# Editing a nanobody against an HPF/RaiA family protein

The starting design was a 118-residue nanobody (VHH), modelled against a largely helical surface of an HPF/RaiA family ribosome-associated protein from Actinomycetes. All structures and binding outcomes described here were computed, not measured in a laboratory.

Target sequence: MSGTEIGPTGTLEERLRLGVGFAAADRLRVLGALSALAPHLSGWEHDQVDLEVSLKDTGGTDQKVTLQAWLAGRAHLVATSHERDLDHALADVRKDLIRQIEGERSRREPRERRKTRKRTT

Starting nanobody: QVQLVETGGGLVQPGGSLKLSCAASGSISNFNAMGWYRQAPGKQRELVATMTEGIGGSSEDSVKGRFTISRDNAKNTVYLQMNSLKPEDTAVYYCNAYDSSNFNGQYWGQGTQVTVSS

Predicted starting complex, target first:
Amino acid sequence: MSGTEIGPTGTLEERLRLGVGFAAADRLRVLGALSALAPHLSGWEHDQVDLEVSLKDTGGTDQKVTLQAWLAGRAHLVATSHERDLDHALADVRKDLIRQIEGERSRREPRERRKTRKRTT
Amino acid sequence: QVQLVETGGGLVQPGGSLKLSCAASGSISNFNAMGWYRQAPGKQRELVATMTEGIGGSSEDSVKGRFTISRDNAKNTVYLQMNSLKPEDTAVYYCNAYDSSNFNGQYWGQGTQVTVSS
Repeated sequence: MSGTEIGPTGTLEERLRLGVGFAAADRLRVLGALSALAPHLSGWEHDQVDLEVSLKDTGGTDQKVTLQAWLAGRAHLVATSHERDLDHALADVRKDLIRQIEGERSRREPRERRKTRKRTT
Repeated sequence: QVQLVETGGGLVQPGGSLKLSCAASGSISNFNAMGWYRQAPGKQRELVATMTEGIGGSSEDSVKGRFTISRDNAKNTVYLQMNSLKPEDTAVYYCNAYDSSNFNGQYWGQGTQVTVSS
């Protein structure tokens, strides 16, 4: 483990905000569901990352989970899911955001060119 | 079918200690997050401590320095060491675990009562 004082999982824990639709009691659930996102944030310092997850129309026919990311040097990233099962919706937005993060990185800097060995799962 | 079973609750005097355990039974996925919530009468359930894969253990500010979470991954068991207990720690303590790999998500135990009273 290389020696920065803020690792990727520490960044997720500190910079993820629960927005509308999620209560403080949902925090373990949300962190558990989104934890695989953490290694993909390693390209940014702690203060360069802001994340928010929110939930509209809880339990209704238009239920939507939105995961947003503001990463320094990147356009605003947004992932949404209408899955009725909240845990599936959280997994969807996690996977979508990871794909957006890694897809844009691959386009700008073709694979394995410049020391981005810490991509994960 | 996974079940979470809490043990270690009870009656203790202020300043005392308890250690809560939460063991998972049944056919088990690896939980990527486990932790403890508590609920006092008439209050909302609140997070106490979490153990998250890749992060380690963390305690909420109201119990930081007094409560320590730990985990035995081989047994799928999480512990909460509770020291310097105060009457305001009186609550039902619930184990909570999350398994992102199977999309069933969240599991809860039945709770164990902790009472801090002289």

Residues are numbered sequentially along each chain, not by an antibody scheme.

Target L28 lay among binder A33 (CDR1), Y37 (framework), T50 (CDR2) and N96 (CDR3). Binder Y37 also hydrogen-bonded to the backbone of target A25, and framework L47 rested against target R27. In CDR1, N32 engaged target G32 and S35. CDR2 reached target T9 through the G54 backbone and target E13 through I55 and S58. In CDR3, Y98 spanned target R29, G32, A33 and D87, F103 met target H88 and A91, and Q106 leaned on target R29.

Each variant was made by editing the incumbent, the best nanobody so far.

## G57A

G57A, in CDR2, was predicted to improve binding and became the incumbent. Neither glycine nor alanine kept a steady contact with the target, but neighbouring binder S58 now packed against target E13 as well as hydrogen-bonding to it. Alanine restricts the backbone more than glycine does, so it may have steadied the loop.

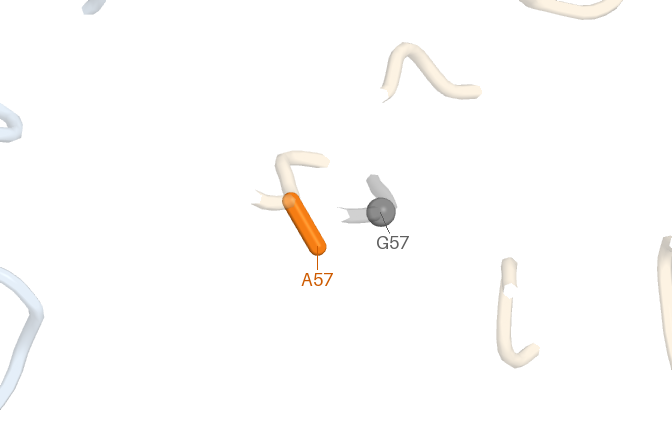
G57A, with the old side chain gray and the new one orange; target residues, blue in other close-ups, are too distant to appear. These views use one predicted model apiece and draw its polar contacts as dashes; the discussion ignores those that don't recur across predictions.

## M34Y/S58D

The M34Y/S58D variant scored far below the incumbent and could not be placed reliably on the target. In CDR1, M34 had only grazed target L28, while S58 in CDR2 had hydrogen-bonded to target E13. Aspartate could repel that glutamate, and tyrosine could crowd the nanobody's interior, but the two effects were not separated.

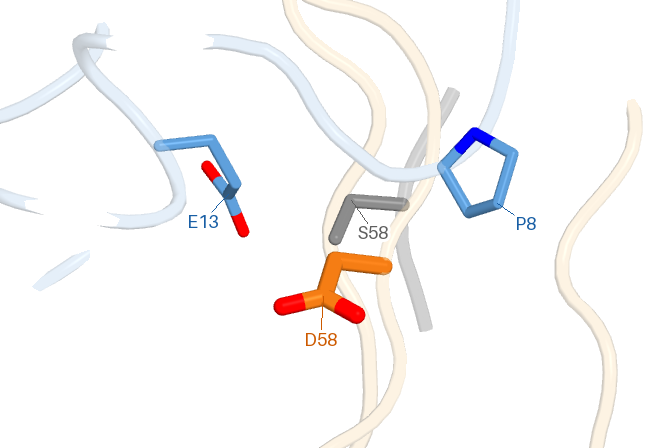
S58D beside target P8 and E13.

## M34V

Made alone, M34V was predicted to bind more weakly. Valine, like methionine, just brushed target L28, but binder S58 lost its packing against target E13. This CDR1 position usually points into the nanobody core, so a shorter, branched side chain may have shifted the loops indirectly.

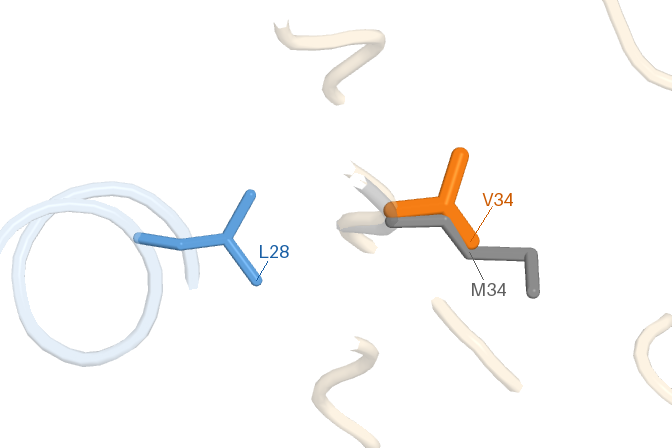
M34V near target L28.

## N32H

N32H, in CDR1, was expected to hurt binding severely. Asparagine had packed against target G32 and hydrogen-bonded both to its backbone and to target S35. With histidine, no dependable binding arrangement emerged. Histidine can also form hydrogen bonds, but its larger ring probably fitted poorly so close to the helix.

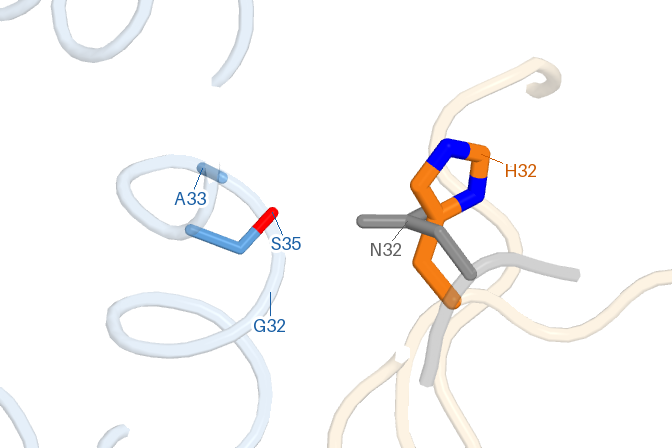
N32H with target G32, A33 and S35.

## Y98D/G105R

The CDR3 pair Y98D/G105R ranked far lower, and its placement was uncertain. Binder Y98 had covered target R29, G32, A33 and D87 and hydrogen-bonded to that aspartate, which binder G105 scarcely reached. Replacing the ring with a short acid would remove packing and bring like charges near each other, although the added arginine may also have contributed.

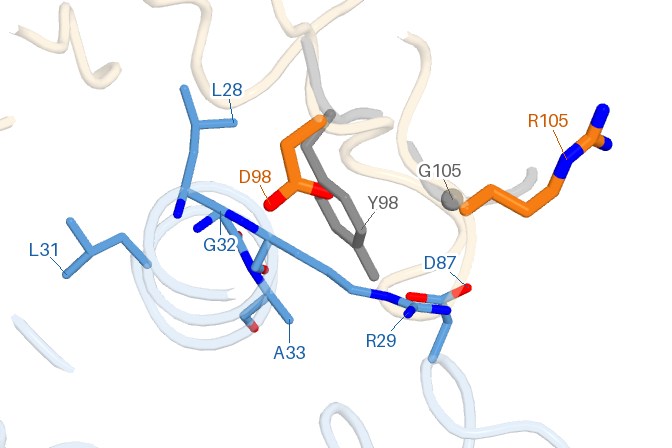
Y98D/G105R laid onto the incumbent's pose, with target residues including R29, G32, A33 and D87.

## G35F/A97G

G35F/A97G was predicted to impair binding greatly and gave no trustworthy model of the complex. Binder G35 (CDR1) and A97 (CDR3) had both sat at the fringe of target L28. Light contact need not mean spare room: phenylalanine may have taken space that the leucine needed, while glycine may have loosened the base of CDR3.

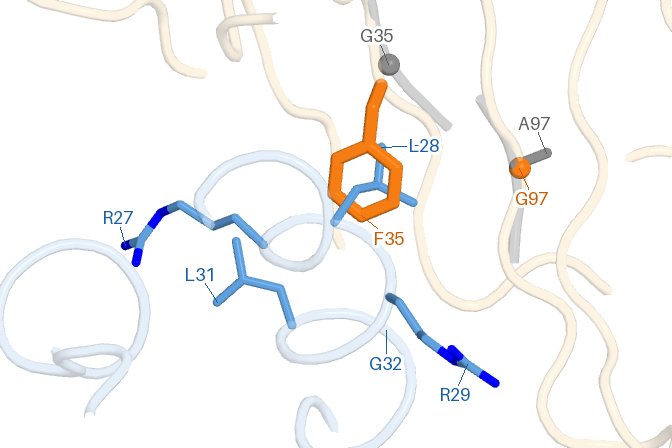
G35F/A97G superimposed on the incumbent's pose, near target R27, L28, R29, L31 and G32.

## Y98W/F103L

With Y98W/F103L, both in CDR3, the design scored far below the incumbent and lacked a well-defined position. Tryptophan is bulkier than tyrosine and has no hydroxyl to offer target D87. Leucine would remove the aromatic face that binder F103 had laid against target H88 and A91. Either edit could have been responsible.

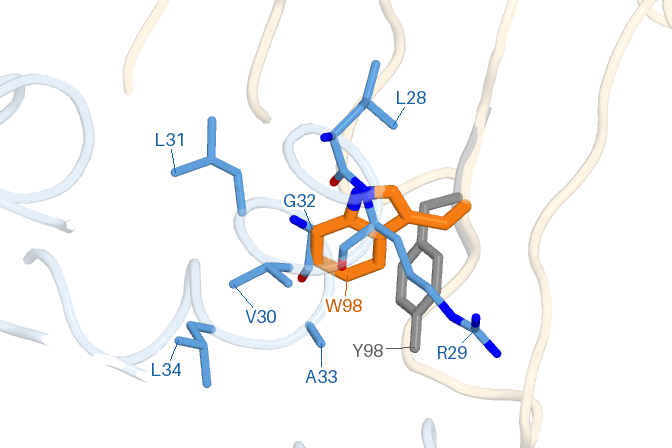
Y98W laid onto the incumbent's pose, along target residues L28 through L34.

## A33D

Much weaker binding was predicted for A33D. This CDR1 alanine had packed against target L28, and the variant could not be positioned with confidence. Burying a carboxylate beside leucine strips away water without supplying a polar partner, which likely explains the loss.

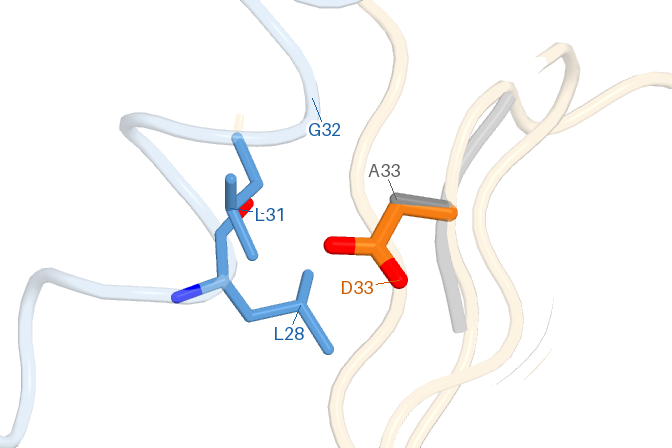
A33D overlaid on the incumbent's pose, with target L28, L31 and G32.

## N32Y/S58H

N32Y/S58H ranked far lower, with no reliable bound structure. Rings replaced small hydrogen-bonding residues at both sites: binder N32 had faced target G32 and S35, and binder S58 had faced target E13. The result agreed with the crowding inferred from N32H, without isolating either edit.

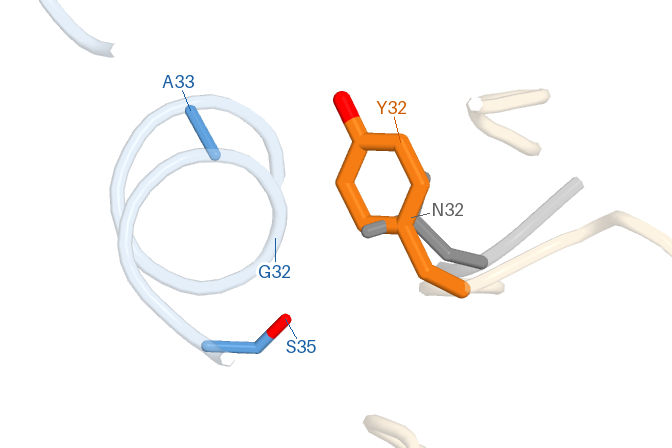
N32Y with target G32, A33 and S35.

## N96F/Y98W

The CDR3 edits N96F/Y98W were expected to hurt greatly, and the binding geometry was left unresolved. Binder N96 had packed against target L28. Phenylalanine suits leucine chemically, but enlarging this residue together with binder Y98, which already lay against the same helix, may have overfilled the interface.

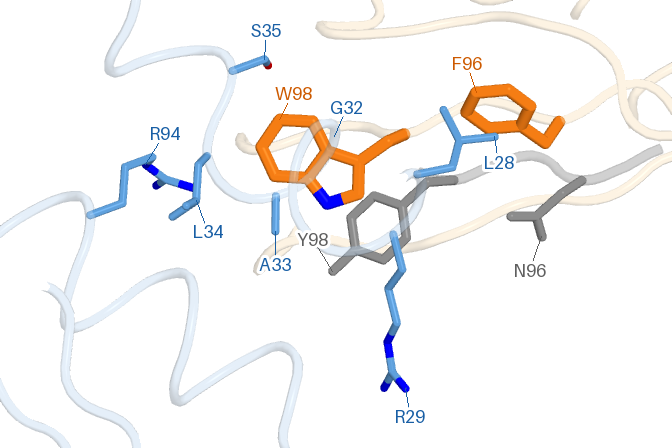
N96F/Y98W with target residues including L28, R29, G32 and A33.

## T52Q

T52Q, in CDR2, scored far below the incumbent. Threonine had made only glancing contact with target L31 and S35, and the glutamine variant had no convincing placement. Those sparse contacts did not explain so large a drop; threonine may have supported the loop's shape.

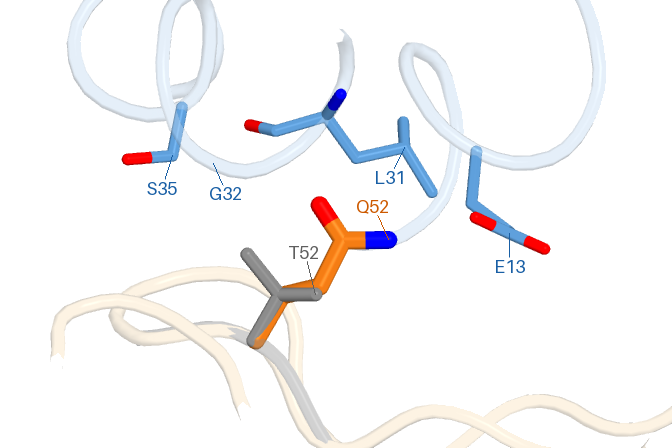
T52Q laid onto the incumbent's pose, with target E13, L31, G32 and S35.

## N32Y/Q106N

N32Y/Q106N was predicted to bind far more weakly, and its contacts could not be assigned. Tyrosine again replaced the CDR1 amide that had hydrogen-bonded to target G32 and S35, while the CDR3 edit shortened a side chain resting on target R29. The N32H result made the ring a plausible cause, though this pair alone could not establish that.

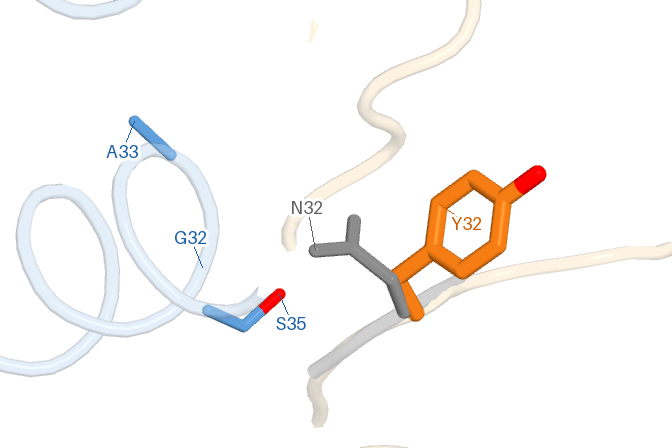
N32Y superimposed on the incumbent's pose, beside target G32, A33 and S35.

## A57E/Y98W

The A57E/Y98W variant ranked far lower and found no clear seat on the target. Binder A57 in CDR2 had made no steady contact, whereas Y98 in CDR3 had bridged target R29, G32, A33 and D87. Y98W had now appeared in several poorly ranked pairs, which suggested a poor fit, although a partner edit was present each time.

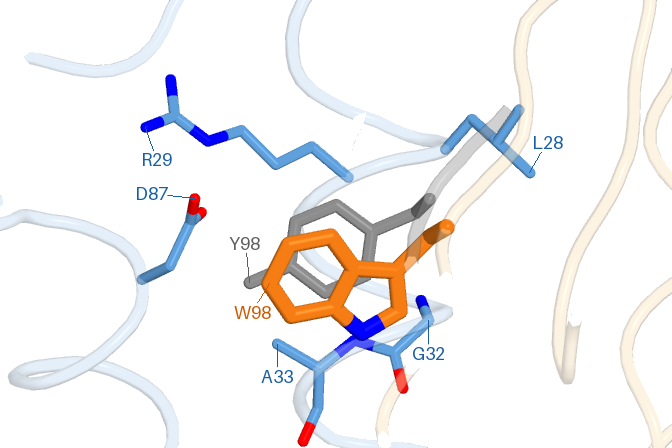
Y98W with target L28, R29, G32, A33 and D87.

## I55V/G105Y

I55V/G105Y was predicted to impair binding sharply, leaving the complex ill-defined. In the incumbent, I55 of CDR2 packed against target L12, E13 and S35, and G105 of CDR3 skimmed target D87. Valine may have given up useful packing, or tyrosine may have distorted a loop that relied on glycine.

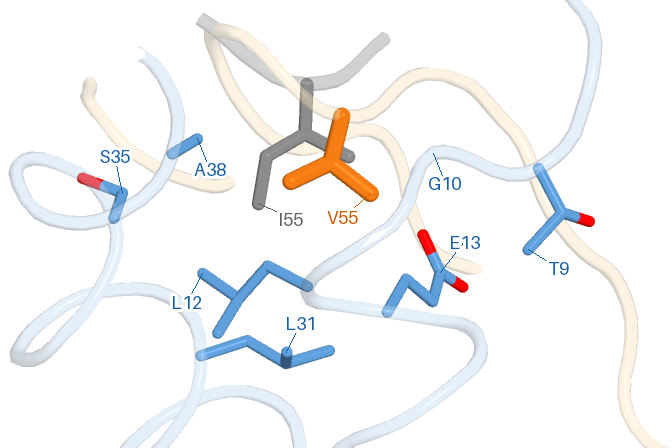
I55V with target residues including L12, E13 and S35.

## N96D/Y98N

N96D/Y98N, in CDR3, scored far below the incumbent and could not be placed reliably. It put a charge where binder N96 had met target L28 and removed the ring that had spanned target R29, G32, A33 and D87. Either change could have been costly.

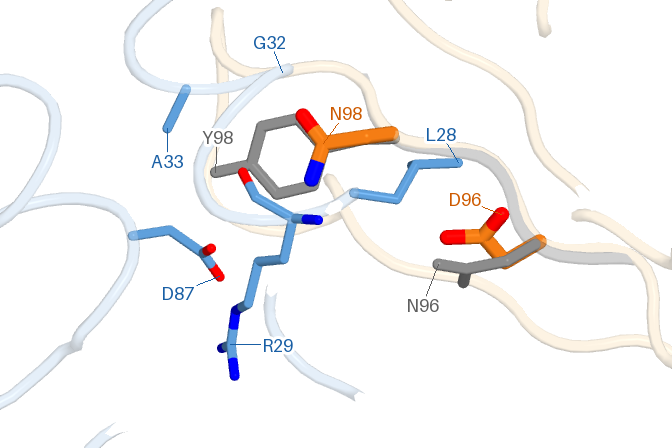
N96D/Y98N laid onto the incumbent's pose, with target L28, R29, G32, A33 and D87.

## G54Y/Q106N

G54Y/Q106N was predicted to bind much more tightly and became the incumbent, with G57A retained. In CDR2, G54 had only brushed target A38, whereas the new tyrosine packed against target S35, A36 and P39. Such small side chains and a proline offer a shallow surface well suited to an aromatic ring. In CDR3, N106 kept the contact that glutamine had made with target R29. The added tyrosine packing was a plausible source of the gain, but neither edit was tested alone.

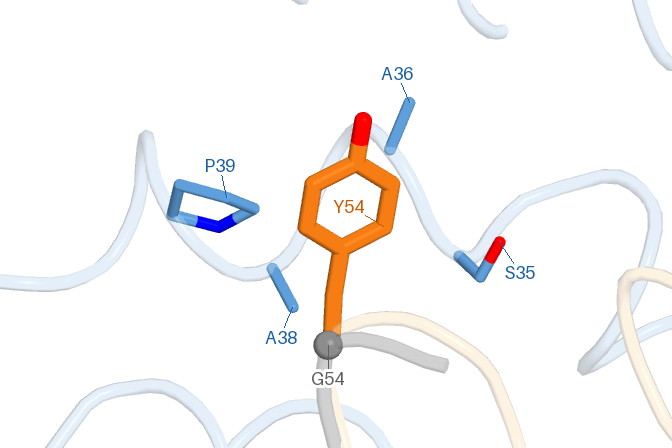
G54Y with target S35, A36, A38 and P39.

## E53S/S58R

Added to G54Y/G57A/Q106N, the CDR2 pair E53S/S58R ranked lower. Serine lost the faint contact of binder E53 with target S35. Binder R58 still packed against target E13 and formed a salt bridge with target E14, while binder Y54 gained contact with target A38. However, the hydrogen bond to target E13 disappeared and the arginine lay close to target R27, a like charge. These costs may have outweighed the gains.

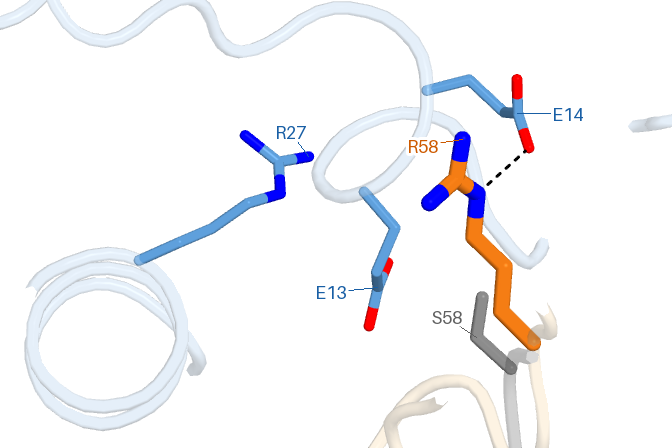
S58R with target E13, E14 and R27.

## The final design and what the target favored

The best design carried G54Y/G57A/Q106N and ranked far higher than the start, with moderate confidence in its predicted interface.

Final nanobody: QVQLVETGGGLVQPGGSLKLSCAASGSISNFNAMGWYRQAPGKQRELVATMTEYIGASSEDSVKGRFTISRDNAKNTVYLQMNSLKPEDTAVYYCNAYDSSNFNGNYWGQGTQVTVSS

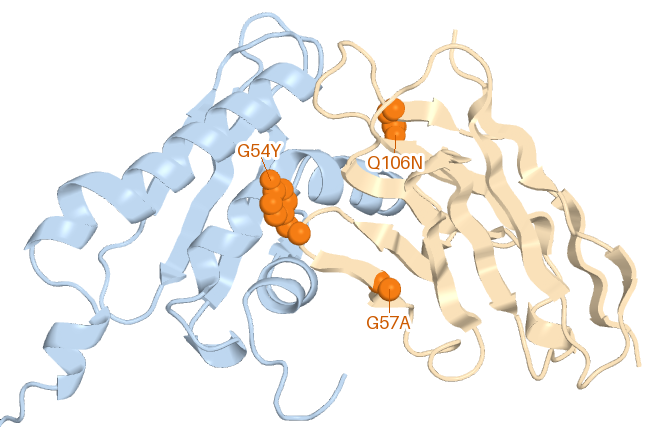
The final complex, with the target pale blue, the binder pale orange and the changed side chains as orange spheres.

The predictions favored an uncharged cradle for target L28, formed by binder A33, Y37, T50 and N96, with compact binder N32 against target G32 and binder Y98 reaching target D87. In CDR2 they favored keeping T52, I55 and a small hydrogen-bonding S58, with alanine at 57. Tyrosine at binder position 54, together with N106, was favored and extended the interface to target P39. The predictions argued against an acidic side chain beside target L28, rings at binder position 32, a longer side chain at binder position 52 and replacing binder M34. Every pair that replaced binder Y98 also ranked far lower.